Engineer: The target is adenosylhomocysteine nucleosidase from Eubacteriales: MNKILIVSALYQEIEAVEHYIEGKSDWKKISANWYVNDKSKKEVFVKVLGVGKVNAAIGTTDAINQVNPDLIVNVGVAGGLDDKLSVGSLVIGTDYVQVDLKTILPENMPVINDTPDYIIEKLSEIAKKKALDYKTGRIATGDFVLYEGRKRRQIKREYNPLAFDMETAAVAQVATAKGIDFVGIRSFSDMANKKTITKLSSNIQKGKNQELRKKVFSEPVELILDYIDIA

The starting binder is a nanobody, numbered sequentially: QVQLQESGGGLVQPGGSLRLSCAASGFTFPFALESWVRQAPGEGREWVSTINVVSGSTYYADSVEGRFTIARDNVKNTLYLLMDSLKSDDTAVYYCARLELYHGVPLDEYWGQGTQVTVSS

Predicted structure:
């Protein structure tokens, strides 16, 4: 029996779990944050962490103590940092770094490699079958929002990430410290540049800011739940 | 609860100046854009200017660039619009708006009640 913990910063990033389960006879909701597949006997637990590294670390640790999961999955949105991906594309994390962690300890800027290769391979197979635009690679994390072109280029040069967010590497760090397997799955809500600000500002007058949220939020959840259904 | 209240509007002659204020209160998510948006009688809303609350970066519509300045007092949580070289075309109700963001995804959007600016000889 596998216990899977799915975490996100915001409810909107994980809301699709309930929509995915609606109308599927194999899935049963035990409570607001707990689902069981009657066929596979897999259990899915859900936790909303709040934004940023500290919230992510506290909430993930609390959820681990309550659930004792076999796998932790962080879903949500991110800024895209790869020239060949676009808004709505996905990244399946292979390794995780924190770009704003200064260390005076022996190990500088630790890279976290706690995503098993077999998970990356299986998620990639499903993503291909779904004709998703995706890559596998590094997710970079920091306690800020990335919109500046110079800082964007510096992060790309120093770390070579595909995506930037505010939680994933912190969740990965907790998972590693607890000896639990981890994967981050992020969709791009923006390309981490000042075009994000310009578009959002002009869209205030037009009332169009809401449409991207549904697909961008749901895709990472749908991918991990499709994996859970076939494994 | 987030509240926004504009002030500083009034009647001014062409070529004159005004400073608008928008006082914000309530607990707020720190990653936000704050904007001025105006609406002339019988017209749709027109975006005027935006400031990124965290970075301080500023953005302007072409129609006001060089004449208007957006600024923010982070201690008082007050947004300003300094309007110089006013024209009759600037006559409108001016609203402040706050858009809380998570990456490129708008979360909550808040609006003030508006303040009237009238540019008339």

Analyst: All structures and binding effects here are computed, not measured.

Engineer: Binder Phe31 rests on target Val51, Val145 and Met166, while Gly104's backbone hydrogen-bonds to target Ser189 and Asp190. Is Phe31 to Arg with Gly104 to Pro beneficial, detrimental or neutral?

Analyst: Strongly detrimental, by prediction. No reliable pose emerges. Arginine puts charge on a hydrophobic patch and proline removes a backbone NH, so either could be responsible.

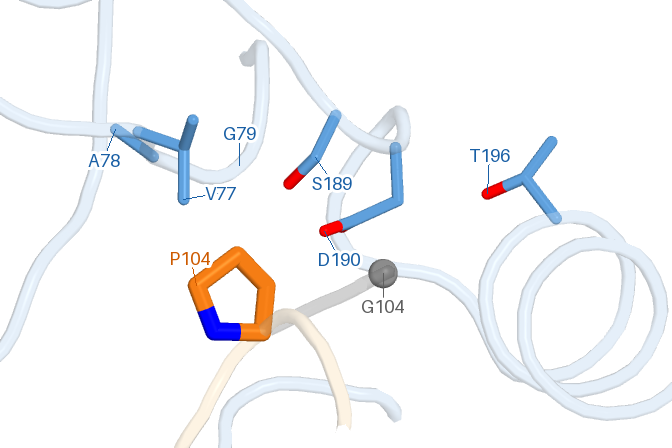
Gly104 to Pro is shown, old side chain gray and new orange, with target Ser189 and Asp190 in blue. Throughout, dashed lines are the polar contacts of just the one model drawn; the discussion ignores those that don't recur across predictions.

Engineer: Binder Leu101 touches target Leu200. Binder Tyr102 nestles among target Leu10, Val77 and Met166, hydrogen-bonding to Glu167 and Arg186. Does Leu101 to Ile with Tyr102 to Asn disrupt association?

Analyst: Yes, predicted association is disrupted, and the pose is uncertain. Asparagine may be too short to fill tyrosine's pocket.

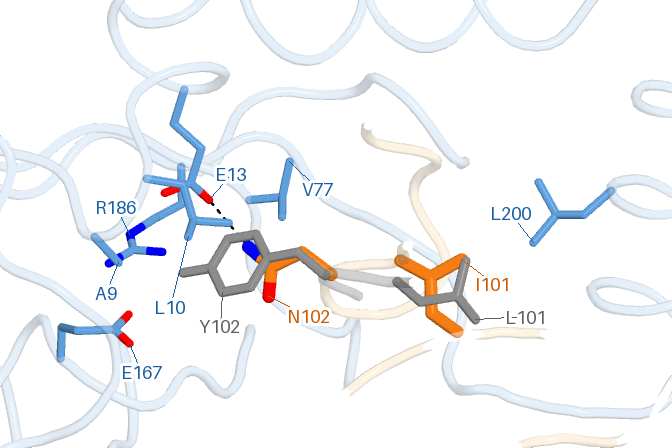
Leu101 to Ile and Tyr102 to Asn appear with target Glu167 and Leu200.

Engineer: Binder His103 contacts target Val77, Ala78, Phe164 and Asp165, beside the binder's hydrogen-bonded Gly104. Does His103 to Arg with Gly104 to Val make association less stable?

Analyst: Yes, far less stable in the model, with no dependable pose. Both replacements are larger, suggesting crowding.

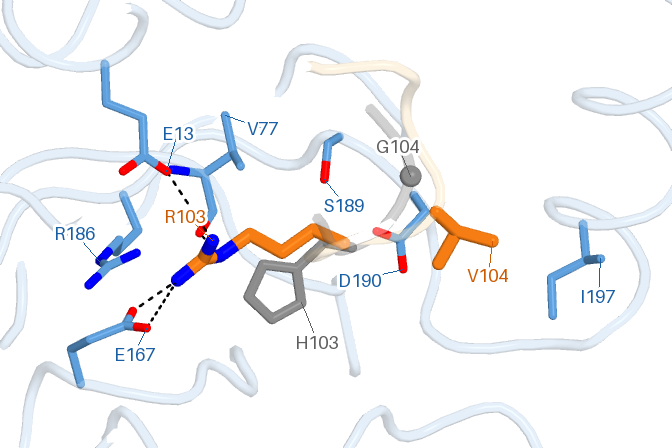
His103 to Arg and Gly104 to Val appear with target Val77 and Asp190.

Engineer: Binder Val54 has no consistent contact, and Leu101 meets target Leu200. Will the target be bound less tightly after Val54 to Ile and Leu101 to Ile?

Analyst: No, more tightly, by prediction, so this mutant replaces the start as the reference. Ile101 adds target Tyr147, which may help, while Ile54 makes no lasting contact; their effects are not separated. Ile101's presence here suggests that losing Tyr102 caused the earlier setback.

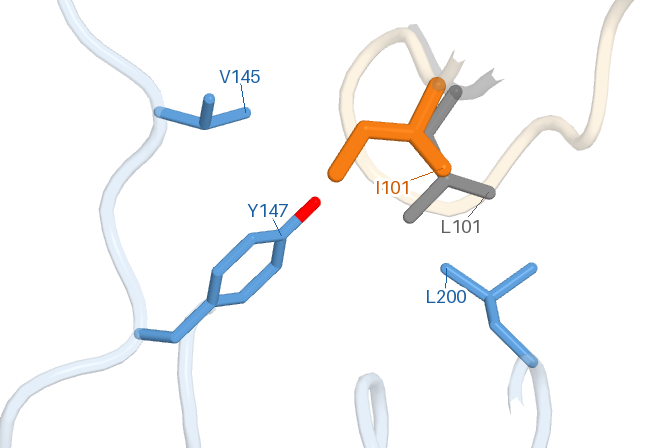
Leu101 to Ile appears with target Tyr147 and Leu200.

Engineer: Binder Ser55 grazes target Glu148, and Pro106 lies against target Leu200 and Asn209. Does Ser55 to Ile with Pro106 to Arg bind more tightly than the reference?

Analyst: No, predicted binding is weaker. Ile55 reaches target Tyr147 and Ile197, and Arg106 bonds to target Ile204's backbone. However, the pose shifts and binder Leu33 and Tyr59 lose packing, possibly outweighing those gains.

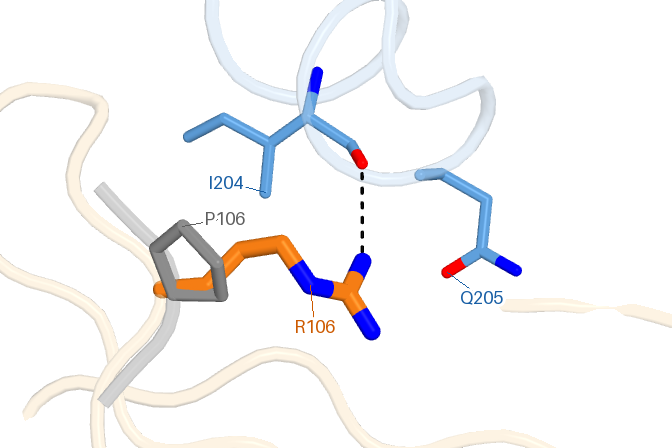
Pro106 to Arg appears near target Ile204, with the old binder overlaid on the new pose.

Engineer: Binder Asn52 brushes target Tyr147 and Ile197, and Pro106 still meets target Leu200 and Asn209. How would you label Asn52 to Thr with Pro106 to Leu?

Analyst: Beneficial in the prediction, making this the reference. Thr52 packs against target Ile197, and the backbones of binder Leu106 and Leu107 bond to target Arg213. Better packing or a freer loop could explain it.

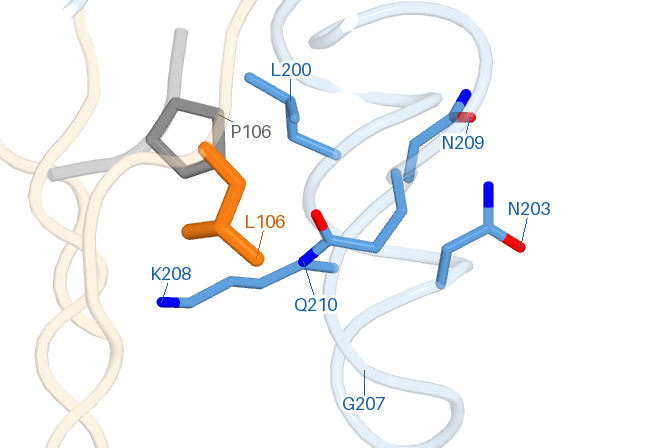
Pro106 to Leu appears with target Leu200 and Asn209.

Engineer: Binder His103 sits against target Val77, Ala78 and Asp165. Does His103 to Ser disrupt association?

Analyst: Yes, modelled association suffers. Serine keeps the backbone bond to target Tyr147 and adds bonds to Ser189 and Asp190, but these apparently cannot replace the ring's packing.

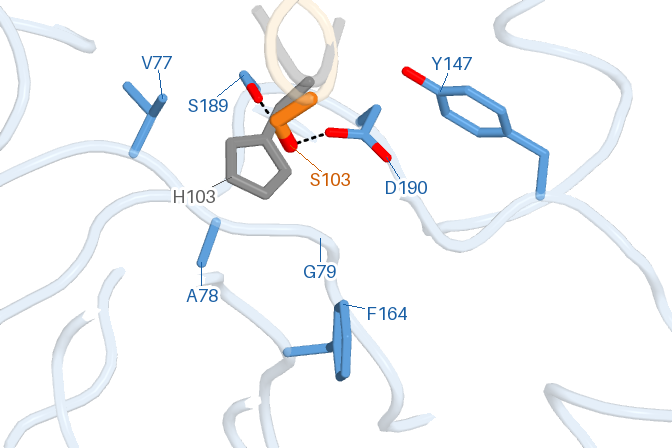
His103 to Ser appears with target Val77, Ser189 and Asp190.

Engineer: Binder Thr52 touches target Ile197. Does Thr52 to Val make association less stable?

Analyst: No, it is predicted to become more stable, and this mutant becomes the reference. Valine keeps that contact while exchanging a hydroxyl for a methyl, probably suiting its hydrophobic neighbour. Binder Ser57 and Leu106 also gain hydrogen bonds to target Glu148 and Asn209, respectively.

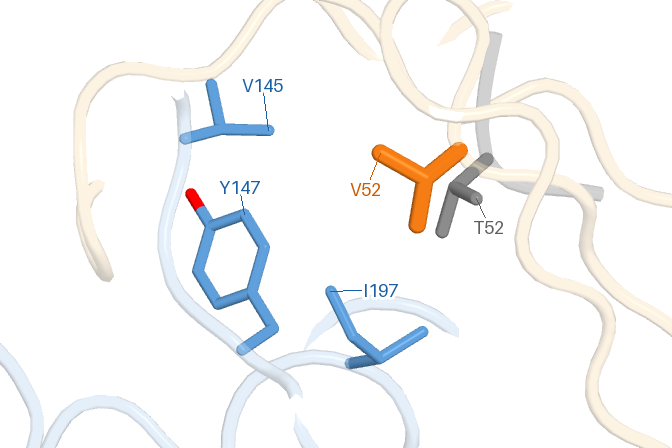
Thr52 to Val appears with target Ile197.

Engineer: Binder Gly104's backbone now bonds to target Ser189, Asp190 and Asn209. Will the target be held less tightly after Gly104 to Tyr?

Analyst: Yes, far less tightly, by prediction. Tyrosine contacts target Tyr147, Met191, Ala192 and Ile197, but those backbone bonds vanish. A side chain probably prevents the loop from seating as before.

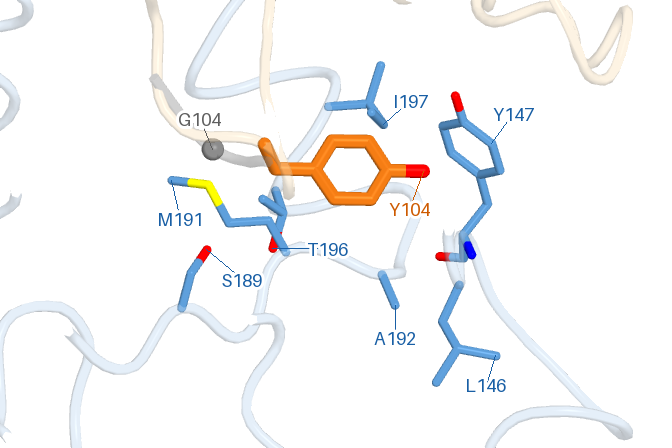
Gly104 to Tyr appears with target Tyr147 and Met191.

Engineer: Binder Ile54 now rests on target Val145, and Leu99 skims target Leu200 and Ser201. Does Ile54 to Asp with Leu99 to Lys bind more tightly than the reference?

Analyst: No, computed binding is weaker. Asp54 hydrogen-bonds to target Val145's backbone, and Lys99 to those of target Leu200 and Ser201. These bonds may not repay the cost of stripping water from charged groups.

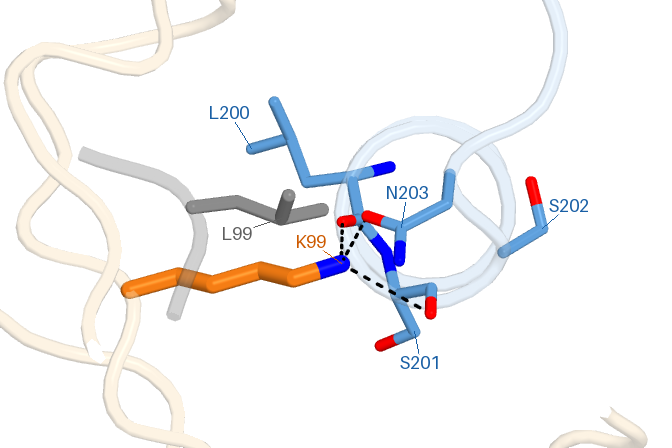
Leu99 to Lys appears with target Leu200 and Ser201.

Engineer: Binder Phe31 covers its hydrophobic patch, and Leu106's backbone bonds to target Asn209 and Arg213. Which label fits Phe31 to Pro with Leu106 to Tyr?

Analyst: Strongly detrimental in the model. Pro31 has no lasting contact, and Tyr106 meets target Leu200 but loses both bonds. Either loss could explain it.

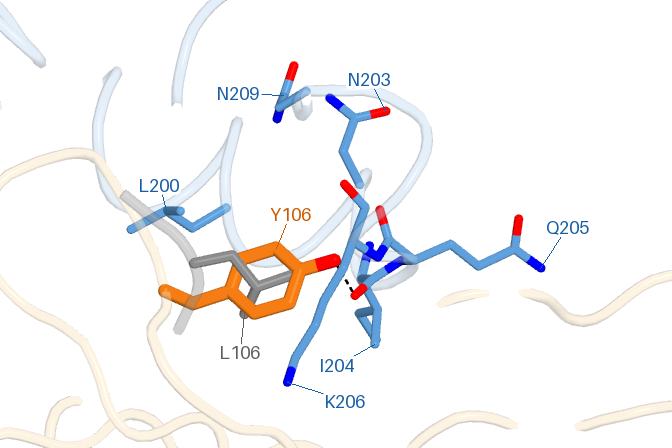
Leu106 to Tyr appears with target Leu200 and Asn209.

Engineer: Returning to binder Gly104 and its backbone bonds, does Gly104 to Leu disrupt association?

Analyst: Yes, severely, by prediction. Leucine retains the bond to target Asp190 and packs against Val145 and Tyr147, but loses the bonds to Ser189 and Asn209. Glycine's smallness or flexibility seems to matter more than added contact.

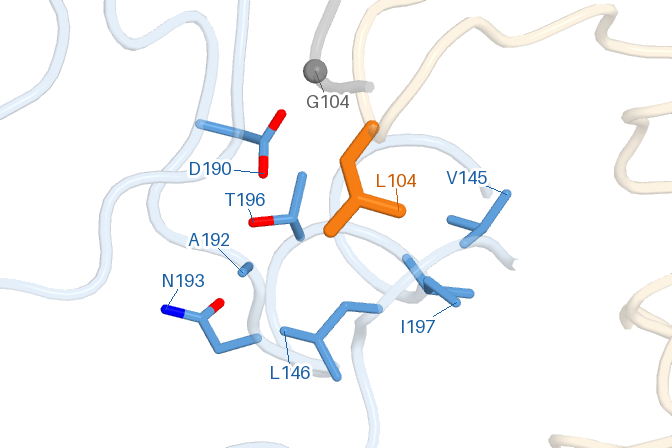
Gly104 to Leu appears with target Val145 and Asp190.

Engineer: Binder Leu107 touches target Phe217, and its backbone bonds to target Arg213. Does Leu107 to Trp make association less stable?

Analyst: Yes, predicted stability falls sharply. Tryptophan keeps target Phe217 and reaches Leu10 and Gln12, but the Arg213 bond disappears. Its bulk may displace the loop.

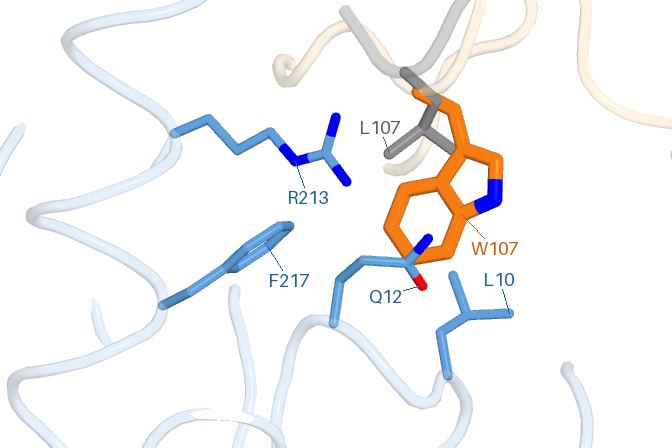
Leu107 to Trp appears with target Leu10, Gln12 and Phe217.

Engineer: Binder Tyr59 contacts target Lys194 and Ile197, while Val105 meets target Arg213 and Phe217. Will the target be bound less tightly after Tyr59 to Phe and Val105 to Tyr?

Analyst: Yes, much less tightly in the model. Both keep their partners, and Phe59 adds target Tyr147 and Thr198. However, binder His103 and Leu106 lose backbone bonds, perhaps because Tyr105 crowds the loop.

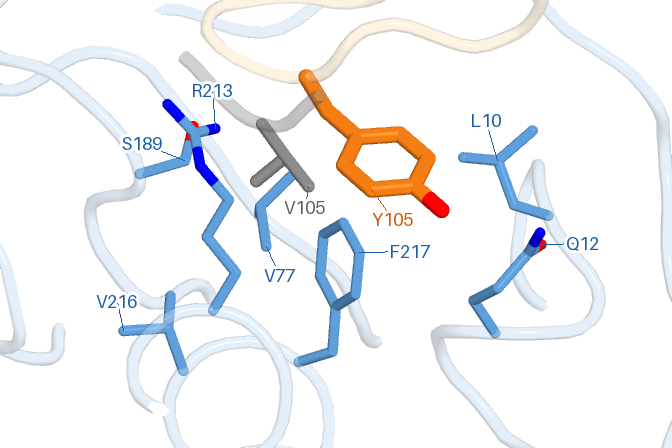
Val105 to Tyr appears with target Arg213 and Phe217.

Engineer: Binder Ile101 touches target Leu200, and Leu106 bonds to target Asn209 and Arg213. Does Ile101 to Tyr with Leu106 to Asn bind more tightly than the reference?

Analyst: No, binding is expected to weaken. Tyr101 adds target Ile197, while Asn106 trades its backbone bonds for a bond to target Asn203, possibly a poorer anchor.

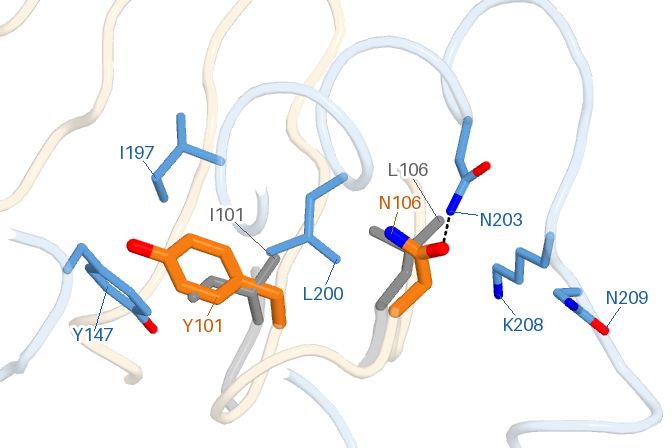
Ile101 to Tyr and Leu106 to Asn appear with target Ile197, Leu200 and Asn203.

Engineer: Binder Ser57 bonds to target Glu148, and Val105 lies against target Arg213 and Phe217. How would you label Ser57 to Asn with Val105 to Tyr?

Analyst: Strongly detrimental, as computed. Asn57 touches target Glu148 without bonding, and Tyr105 keeps only target Phe217. Both Tyr105 mutants fare badly, which implicates that mutation without isolating it.

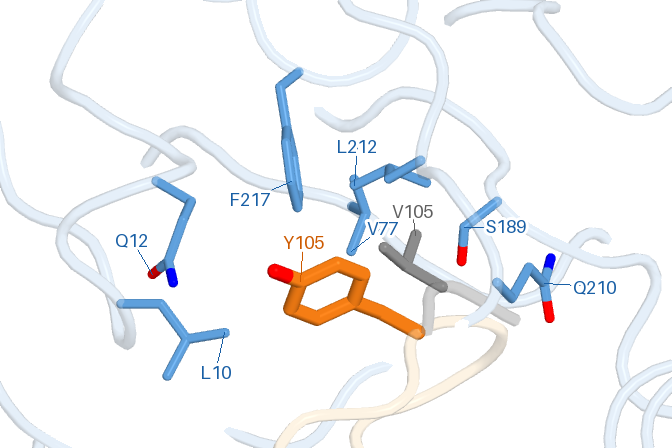
Val105 to Tyr appears with target Val77 and Phe217.

Engineer: Binder Leu33 contacts target Ile197 and Leu200, and Leu107 engages target Arg213 and Phe217. Does Leu33 to Ile with Leu107 to Ile disrupt association?

Analyst: Yes, predicted association weakens. Ile33 loses target Leu200, and Ile107 only grazes the target. Branching nearer the backbone may fit less well at either position.

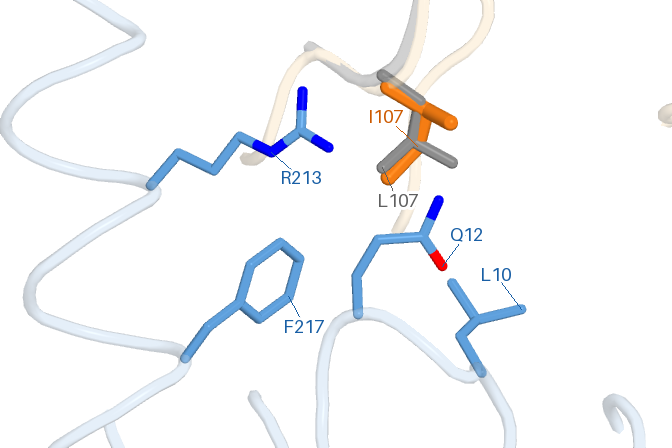
Leu107 to Ile appears with target Arg213 and Phe217.

Engineer: Which design is best overall?

Analyst: The one carrying Asn52 to Val, Val54 to Ile, Leu101 to Ile and Pro106 to Leu. It has a confidently modelled interface and is predicted to bind far better than the start: QVQLQESGGGLVQPGGSLRLSCAASGFTFPFALESWVRQAPGEGREWVSTIVVISGSTYYADSVEGRFTIARDNVKNTLYLLMDSLKSDDTAVYYCARLEIYHGVLLDEYWGQGTQVTVSS

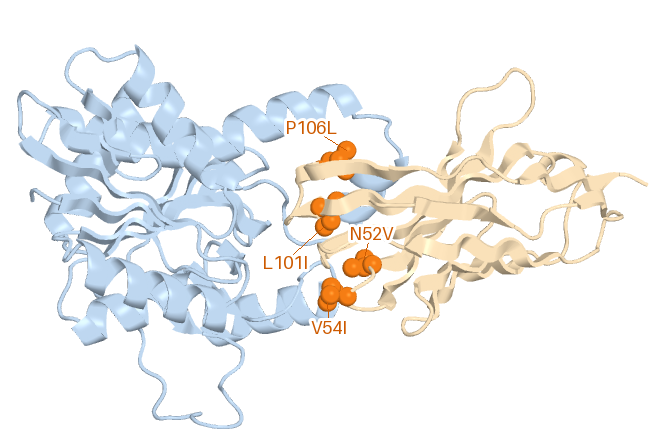
The final complex shows the target pale blue, the binder pale orange and the changed side chains as orange spheres.

Engineer: What does this target want from a binder?

Analyst: The predictions favor a closely seated CDR3 loop, with rings at binder Tyr102 and His103 beside target Val77, and glycine at 104 bonding through its backbone. Binder Val105, Leu106 and Leu107 suit the stretch along target Asn209, Arg213 and Phe217. Hydrophobic support comes from binder Phe31 and Ile54 at target Val145, and from binder Leu33, Val52 and Ile101 along target Ile197 and Leu200.

They disfavor replacing binder Gly104, shrinking His103 and enlarging Leu107. Paired mutations also caution against losing the rings at 31 or 102, adding bulk at 105, or placing charges at 54 and 99. Extra contacts seem a poor trade for the loop's backbone hydrogen bonds.